The target was the transcription regulator AsnC/Lrp ligand binding domain-containing protein from unclassified Theionarchaea, possibly a single domain of it.

Target sequence: MIKVFVILRTDCPDIYECADKATHVPGVIRSVPLYGEGDIMIEMLVKDLRQLKVRNRLLRVNPLVKNTQTFICMDEVKE

Starting nanobody (VHH), numbered sequentially along the chain: QVQLVESGGGSVQAGGSLRLSCAASGNTKYIKTMGWFRQAPGKEREGVAALNKGSGSTYYADSVKGRFTVSLDNAKNTVYLQMNSLKPEDTALYYCAAFDGYTGNYPLLPSAYQYWGQGTQVTVSA

Predicted structure:
């Protein structure tokens, strides 16, 4: 499994509600509201880069999510 | 910066009940997920129950489903684990745990949890 972090930039009027809803995307471990430049950080496990693409699209199903930026973790992903 | 303190452990006969409490203090504003884990001698730590403070959703390990109930008192910042119909197999050190943000597809995954209590012992005799 590959661990990734996805930063969601959103127009959500209630950032906590949007962060909670984002947890329904498969593979999401946790969803954390952020202050500053990014709005929500998603920590997620994916099998490969194709699955990452699909799940990023699922994160964008919410129309209040305007952009995503993905960081692939170089740490050992086990299990 | 966050402290979790468990209480309510003890010894009970099989079929009995116990209620564990976990009080959270410190910088708890961002904690949206709290859970209970347990570790028996010689075994790995396993998830027991978890609660998402936003939706109120609860999650249980199959081995405790229907017997244990997790609940939250928001005013006291305290999560509870009501344990009914206890079995000797439930004997373990029980930990409260939490993390900042909302749990997703792995609510009982120990590595997702940032803050941990010291544990309270539960012993169930036959």
């Amino acid at each position: 499994m590959i661990k990734v972090f996805v930063i969601l930039r959103t127009d959500c009027p209630d950032i906590y509600e949007c962060a909670d809803k984002a947890t329904h995307v498969p593979g999401v471990i946790r969803s954390v509201p952020l202050y500053g430049e990014g709005d929500i950080m998603i920590e997620m496990l994916v099998k490969d880069l194709r699955q990452l693409k699909v799940r990023n699209r699922l994160l964008r199903v919410n129309p209040l999510v305007k952009n995503t930026q993905t960081f692939i973790c170089m740490d050992e992903v086990k299990e | 910066q966050v402290q979790l303190v468990e209480s309510g452990g003890g010894s009970v006969q099989a079929g009995g009940s116990l209620r564990l409490s976990c009080a959270a203090s410190g910088n708890t504003k961002y904690i949206k997920t709290m859970g209970w884990f347990r570790q028996a001698p010689g075994k790995e730590r396993e998830g027991v129950a978890a609660l998402n403070k936003g939706s109120g959703s609860t999650y249980y390990a199959d081995s405790v489903k229907g017997r244990f109930t997790v609940s939250l008192d928001n005013a006291k910042n305290t999560v509870y684990l009501q344990m009914n119909s206890l079995k000797p197999e439930d004997t373990a050190l029980y930990y409260c745990a939490a993390f900042d943000g909302y749990t997703g597809n792995y609510p009982l995954l120990p590595s997702a949890y940032q803050y941990w209590g010291q544990g309270t012992q539960v012993t169930v005799s036959a």

All structures and binding outcomes described here were predicted by computation, and none was measured.

The first trial made the replacement Gly54Tyr in CDR2 of the nanobody, where the glycine only grazed Asp20 of the target. The change was computed to be strongly unfavorable, and the starting design remained the parent sequence. No reliable bound arrangement was obtained, so there were no contacts to explain why tyrosine fared badly in this sequence.

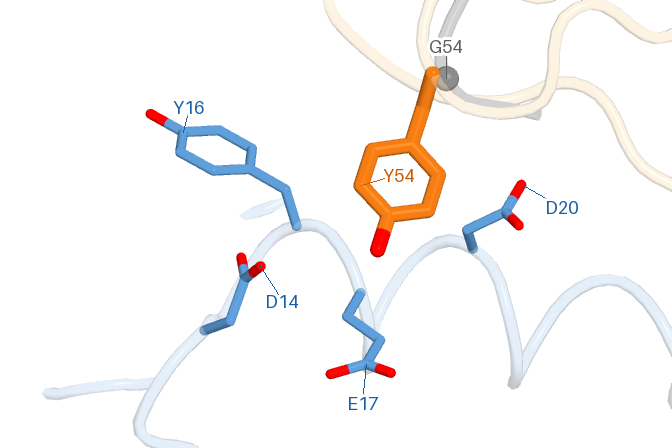
Gly54Tyr with target Asp14, Tyr16, Glu17 and Asp20; close-ups show the old side chain in gray, the new one in orange and target residues in blue. Throughout, dashed lines are the polar contacts of just the one model drawn; the text counts only contacts that most of the models share.

Tyr102His altered a CDR3 residue that lay against the target's helical Tyr16, Ala19 and Asp20 and formed a main-chain hydrogen bond with Ser31 of a strand. This replacement was computed to be highly unfavorable and was dropped. The model could not place the nanobody with confidence. The smaller, more polar histidine probably supplied too little hydrophobic surface to cover the helix.

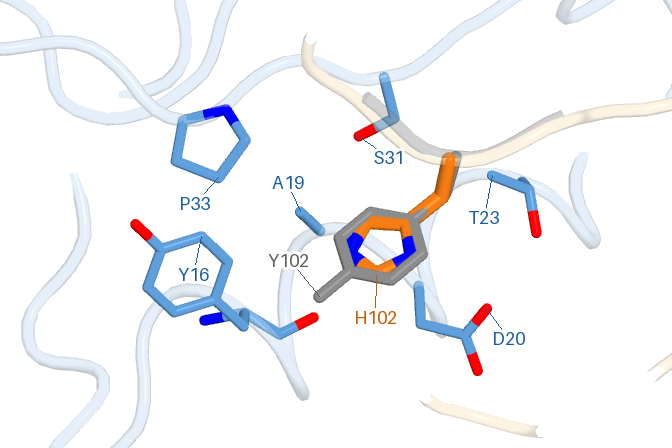
Tyr102His, shown with target Tyr16, Ala19, Asp20, Thr23, Ser31 and Pro33.

In CDR3, Gly104 was hydrogen-bonded to target Ile29, backbone to backbone. Gly104Arg was computed to be favorable and entered the parent sequence. The arginine formed a salt bridge with Asp20 and both packed against and hydrogen-bonded to Thr23 and His24, suggesting that a long, positive side chain suited this polar helix face. Nanobody Thr103 gained a hydrogen bond to the backbone of Ile29, and Asn105 gained bonds to the backbones of Thr23 and Val25. Meanwhile, nanobody Asn52 and Ser55 lost their hydrogen bonds to Asp20, and Asn105 no longer rested on Pro26.

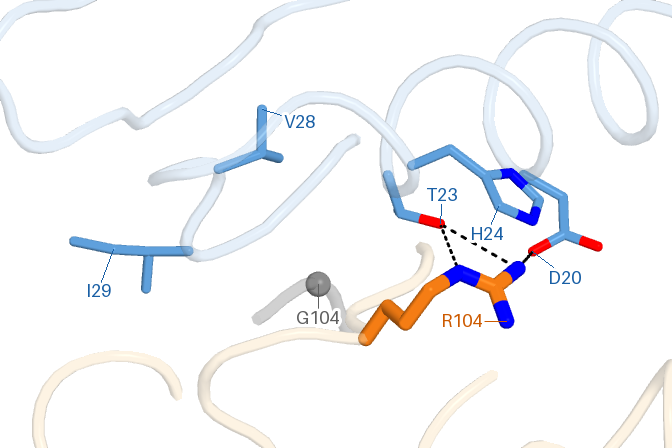
Gly104Arg, shown with target Asp20, Thr23, His24, Val28 and Ile29.

The Tyr30Ile trial concerned a CDR1 ring that rested on target Tyr16 and Tyr35. Its computed effect was neutral, and the parent sequence was kept. Isoleucine made no lasting contact with the target, and nanobody Tyr106 lost its packing on Leu45. The aromatic contacts at position 30 therefore appeared to contribute little to predicted binding.

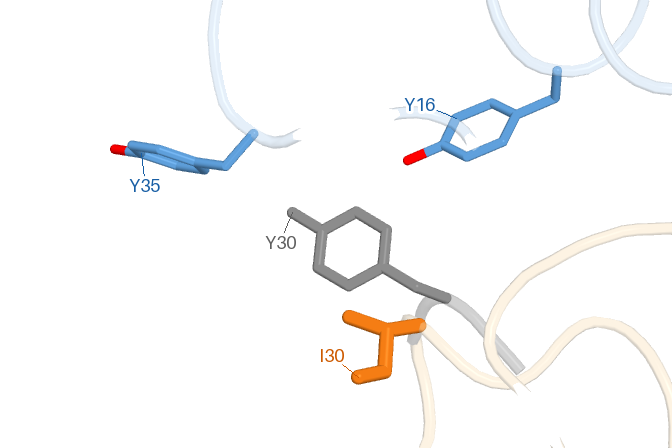
Tyr30Ile beside target Tyr16 and Tyr35.

Thr103Met replaced the CDR3 threonine that hydrogen-bonded to the backbone of target Ile29. The outcome was computed to be unfavorable, so threonine stayed. Methionine merely brushed Thr23 and Ile29. Lacking a hydroxyl group, it presumably gave up a well-placed polar interaction without gaining enough hydrophobic contact in return.

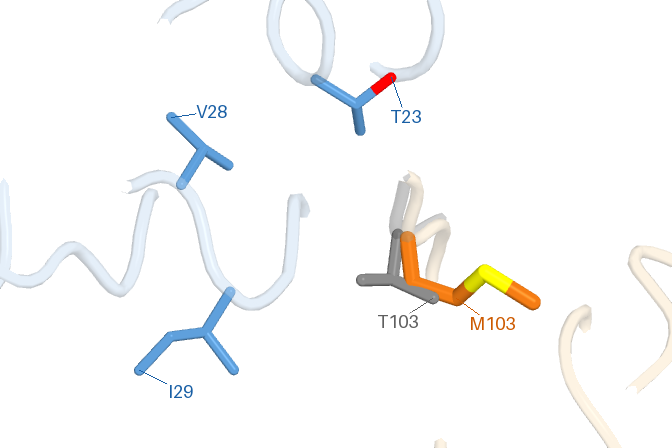
Thr103Met with target Thr23, Val28 and Ile29.

Tyr102Ile put a branched aliphatic side chain in place of the CDR3 ring covering target Tyr16, Ala19 and Asp20. It was computed to be unfavorable and was not retained. Isoleucine preserved the main-chain bond with Ser31 and packed against Ala19, Asp20 and Thr23, but no longer reached Tyr16. Its hydrophobic character may explain why it kept a defined pose where histidine had not, while its shorter reach probably left it inferior to tyrosine.

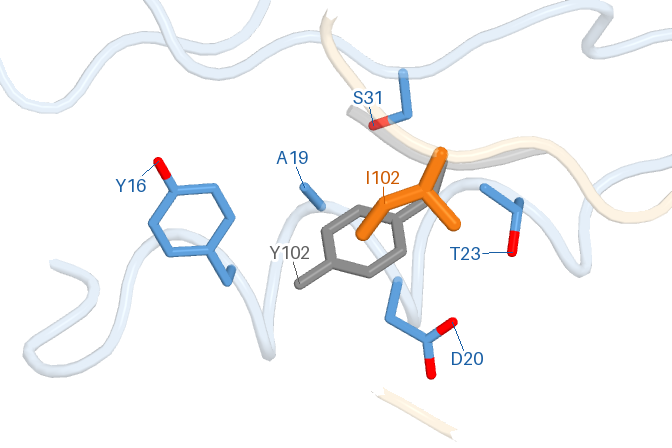
Tyr102Ile among target Tyr16, Ala19, Asp20, Thr23 and Ser31.

Tyr106, also in CDR3, lay across target Gly27, Val28, Ile29 and Leu45, where a loop ran into the strands. Computation found Tyr106Arg strongly unfavorable, leaving the parent sequence unchanged. No dependable pose emerged. The patch was largely nonpolar, and covering it with a flexible, charged side chain was likely a poor exchange for a flat aromatic ring.

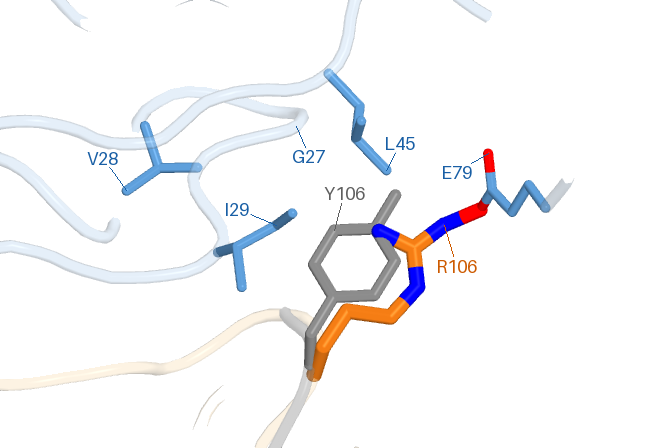
Tyr106Arg, shown with target Gly27, Val28, Ile29, Leu45 and Glu79.

Leu109Phe enlarged a CDR3 side chain that had only marginal contact with target Ile29. The replacement was computed to be unfavorable and was set aside. Phenylalanine did pack against Ile29, so the contacts offered no explanation for the decline.

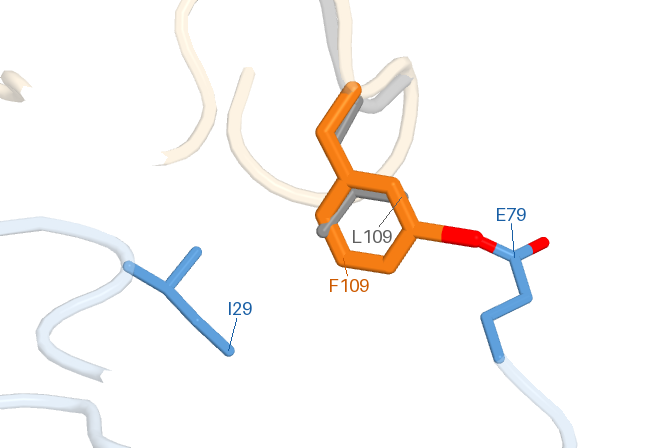
Leu109Phe near target Ile29 and Glu79.

The same leucine, at the fringe of target Ile29, was next changed by Leu109Trp. This trial was computed to be about neutral, and the parent sequence retained leucine. Tryptophan spread over Ile29, Leu45 and Val77, while nanobody Tyr30 lost contact with Tyr35. Its broader hydrophobic coverage may have offset some cost of fitting a ring here, but neither aromatic residue improved on leucine.

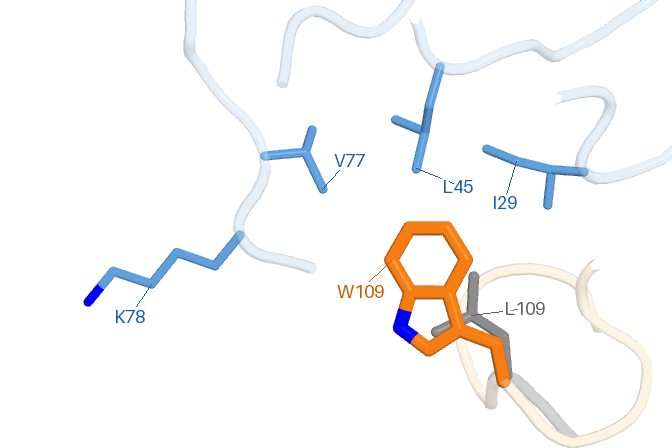
Leu109Trp with target Ile29, Leu45, Val77 and Lys78.

Lys32Asp reversed the charge of a CDR1 residue that leaned on target Tyr16. A strongly unfavorable effect was computed, and lysine was kept. The complex had no well-defined arrangement. Aspartate lacked the long aliphatic stem that could lie against a ring, and its negative charge may have been repelled by the target's Asp14, Glu17 and Asp20, all close to Tyr16 in sequence.

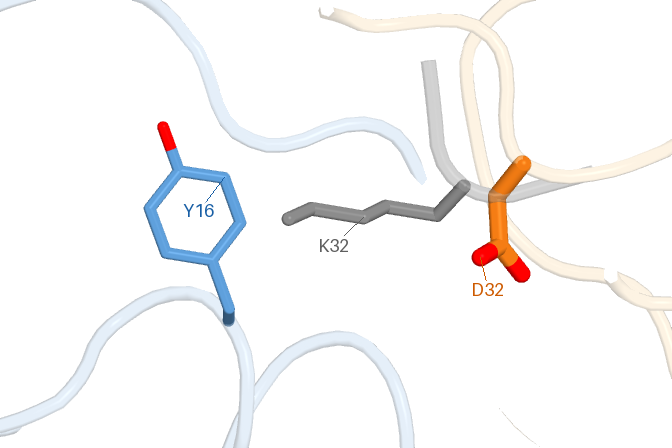
Lys32Asp beside target Tyr16.

Phe99 of CDR3 packed against Arg30 on a target strand. Its replacement in the Phe99Val trial was computed to be highly unfavorable and was discarded. The nanobody could not be positioned reliably. Valine was probably too short to reach the arginine and offered no aromatic face to its positive charge, although a disturbance of the CDR3 conformation was also possible.

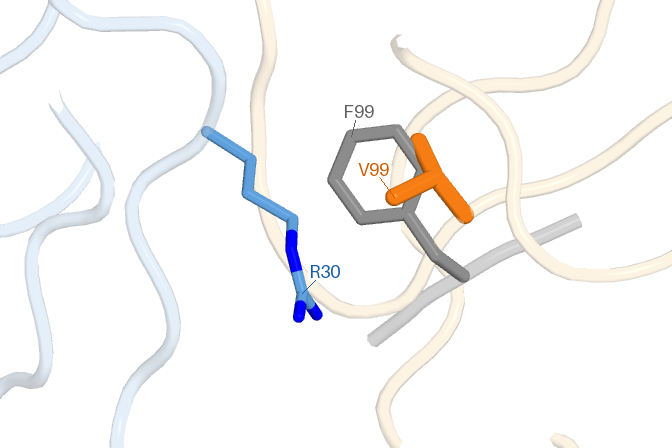
Phe99Val beside target Arg30.

Asn105Asp introduced an acid at the CDR3 position that hydrogen-bonded to the backbones of target Thr23, Val25 and Val28. This was computed to be unfavorable, and asparagine remained. Aspartate lost those bonds and only skimmed Gly27. Nanobody Arg104 also lost its salt bridge with Asp20 and its hydrogen bond to Thr23, and Tyr106 came away from Leu45. The asparagine amide had probably donated hydrogen bonds to backbone carbonyls at the end of the helix, which a carboxylate could not do, and its loss seemed to unsettle the neighboring residues.

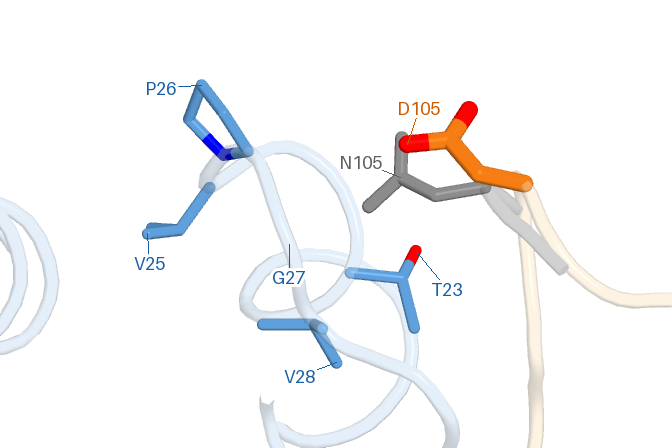
Asn105Asp, shown with target Thr23, Val25, Pro26, Gly27 and Val28.

Arg104Ser shortened the CDR3 side chain that paired with target Asp20 and engaged Thr23 and His24. Relative to the parent sequence, the trial was computed to be strongly unfavorable, so arginine was retained. Serine still hydrogen-bonded to Thr23 and His24 and packed on Thr23, but the salt bridge and the packing on His24 were gone, as was the contact of nanobody Tyr106 with Leu45. Taken with the earlier glycine, this suggested that arginine's charge and length mattered more than hydrogen bonding alone.

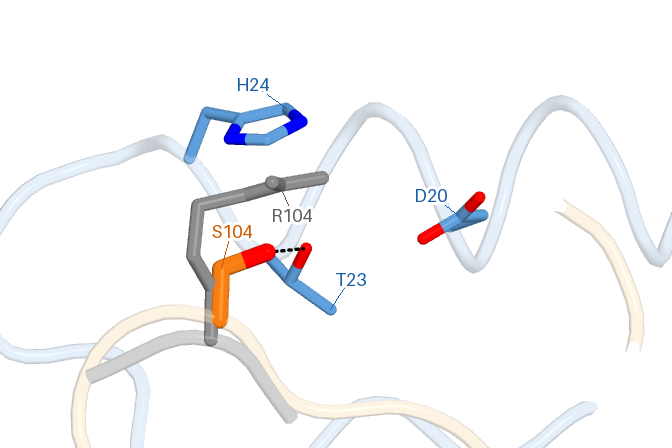
Arg104Ser with target Asp20, Thr23 and His24.

Lys32Tyr placed a ring at the CDR1 site where lysine lay against target Tyr16. The result was computed to be unfavorable, and the replacement was not carried forward. Tyrosine also packed on Tyr16, so that contact alone did not account for the preference. The order of lysine, then tyrosine, then aspartate was consistent with a benefit from positive charge near this acidic stretch of the target, although no salt bridge from Lys32 was seen.

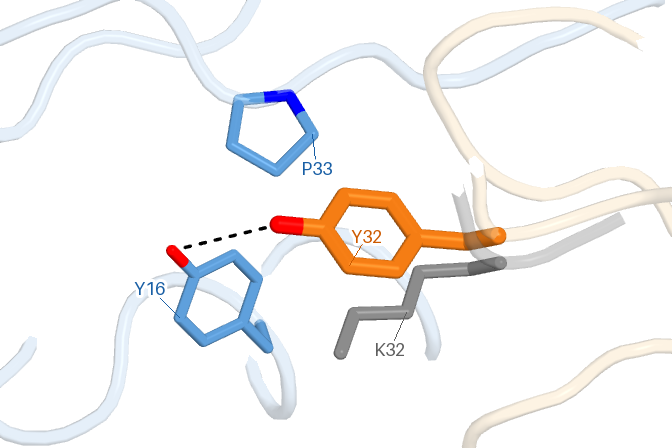
Lys32Tyr near target Tyr16 and Pro33.

Phe99Tyr added only a hydroxyl group to the CDR3 ring that rested on target Arg30. It was computed to be strongly unfavorable, and phenylalanine stayed in place. Tyrosine kept the packing on Arg30, so the contacts did not explain the size of the penalty. Together with the valine result, this hinted at a closely fitted site that accommodated neither a smaller side chain nor an added polar tip.

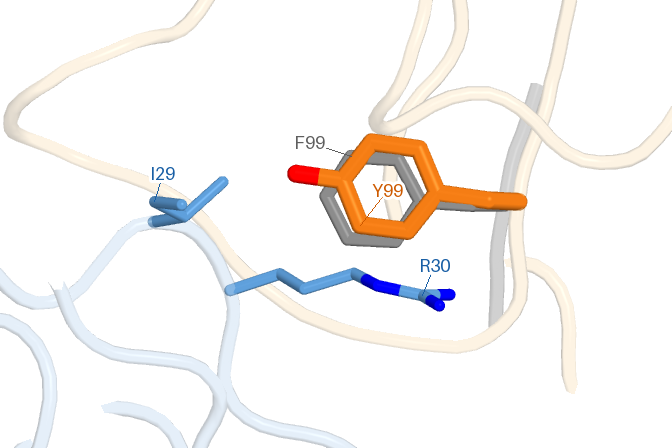
Phe99Tyr with target Ile29 and Arg30.

Tyr102Gly removed the CDR3 side chain that covered target Tyr16, Ala19 and Asp20, at the position whose backbone bonded with Ser31. The computed outcome was highly unfavorable, and the parent sequence stood. No credible pose was found. Glycine could in principle still make the main-chain bond, so the loss of side-chain packing, perhaps with added loop flexibility, was the likely cause. Histidine, isoleucine and glycine had thus all fallen short of tyrosine.

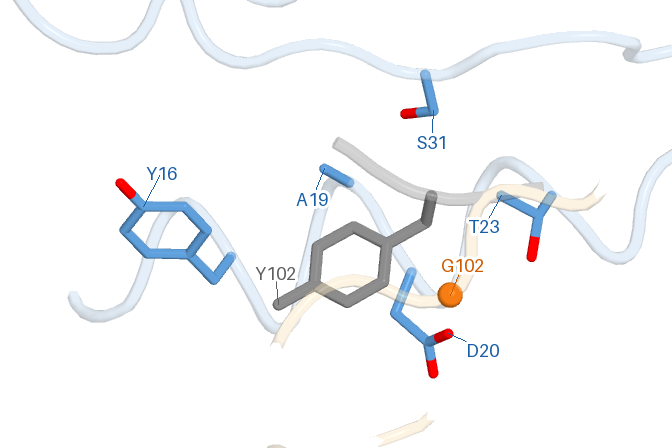
Tyr102Gly among target Tyr16, Ala19, Asp20, Thr23 and Ser31.

Gly54Tyr was then tried on the current parent sequence, in which this CDR2 glycine had no persistent target contact. Here the replacement was computed to be favorable, and it was carried forward. The tyrosine lay along Tyr16, Glu17 and Asp20 of the target helix. Nanobody Asn52 regained its hydrogen bond to Asp20, and Ala112 came to rest on Arg30. The only sequence difference from the first trial was Gly104Arg, which may have anchored the nanobody in a position that let the ring settle on the helix.

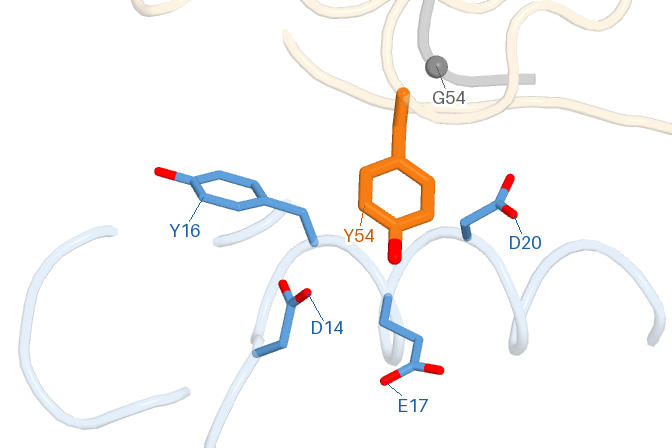
Gly54Tyr, shown with target Asp14, Tyr16, Glu17 and Asp20.

Asp100Glu lengthened a CDR3 side chain that formed a salt bridge with target Arg30 and packed against Val32. Computation showed it to be strongly unfavorable, and aspartate was kept. Glutamate lost the salt bridge and scarcely met Val32. Because the charge was unchanged, the extra methylene group probably moved the carboxylate out of position for pairing with the arginine.

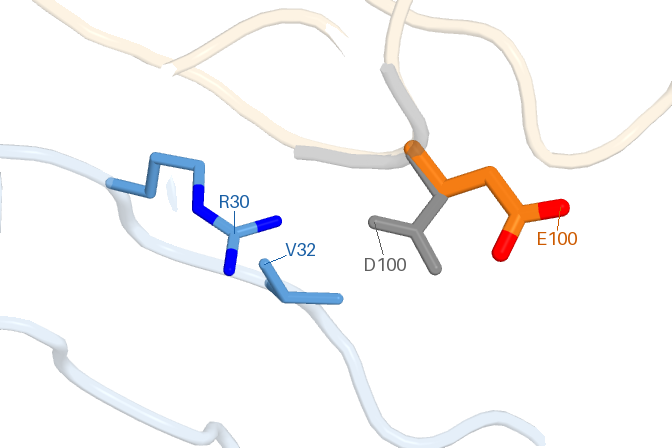
Asp100Glu with target Arg30 and Val32.

The best design overall carried Gly54Tyr + Gly104Arg. It was computed to be far more favorable than the starting nanobody, and its interface was predicted with moderate confidence.

Final sequence: QVQLVESGGGSVQAGGSLRLSCAASGNTKYIKTMGWFRQAPGKEREGVAALNKYSGSTYYADSVKGRFTVSLDNAKNTVYLQMNSLKPEDTALYYCAAFDGYTRNYPLLPSAYQYWGQGTQVTVSA

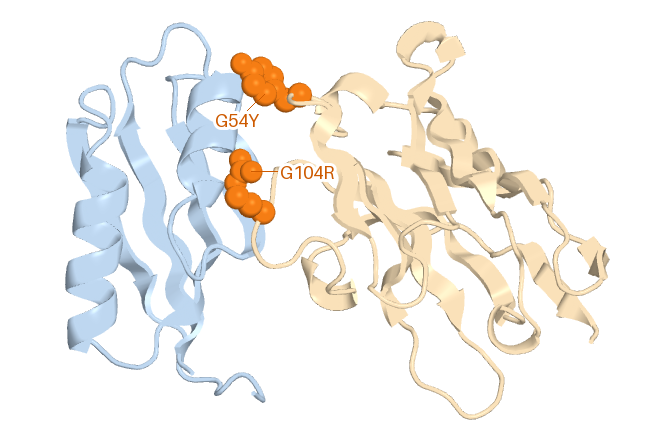
The whole final complex, with the target in pale blue, the nanobody in pale orange and the side chains of Gly54Tyr + Gly104Arg as orange spheres.

Overall, the predictions favored an interface carried mainly by CDR3. Against the target helix, they called for a large aromatic residue, Tyr102, over Tyr16, Ala19 and Asp20, and a long cationic one, Arg104, reaching Asp20, Thr23 and His24. The target's exposed backbone between Thr23 and Ile29 was best served by the hydroxyl of Thr103 and the neutral amide of Asn105. The aromatic Tyr106 suited the nonpolar patch from Gly27 to Ile29, while target Arg30 was best met by the unsubstituted ring of Phe99 and the short acid Asp100. Outside CDR3, the predictions preferred the positive Lys32 beside target Tyr16 and, once Arg104 was present, Tyr54 along the helix.

The predictions argued against shrinking nanobody residues 99, 102 or 104, and against acids at 32 or 105 or arginine at 106. Even the conservative Phe99Tyr and Asp100Glu were strongly disfavored. Aromatic contact at positions 30 and 109 brought no clear predicted benefit, so additional packing was not sufficient by itself, and the value of a replacement could depend on the rest of the sequence.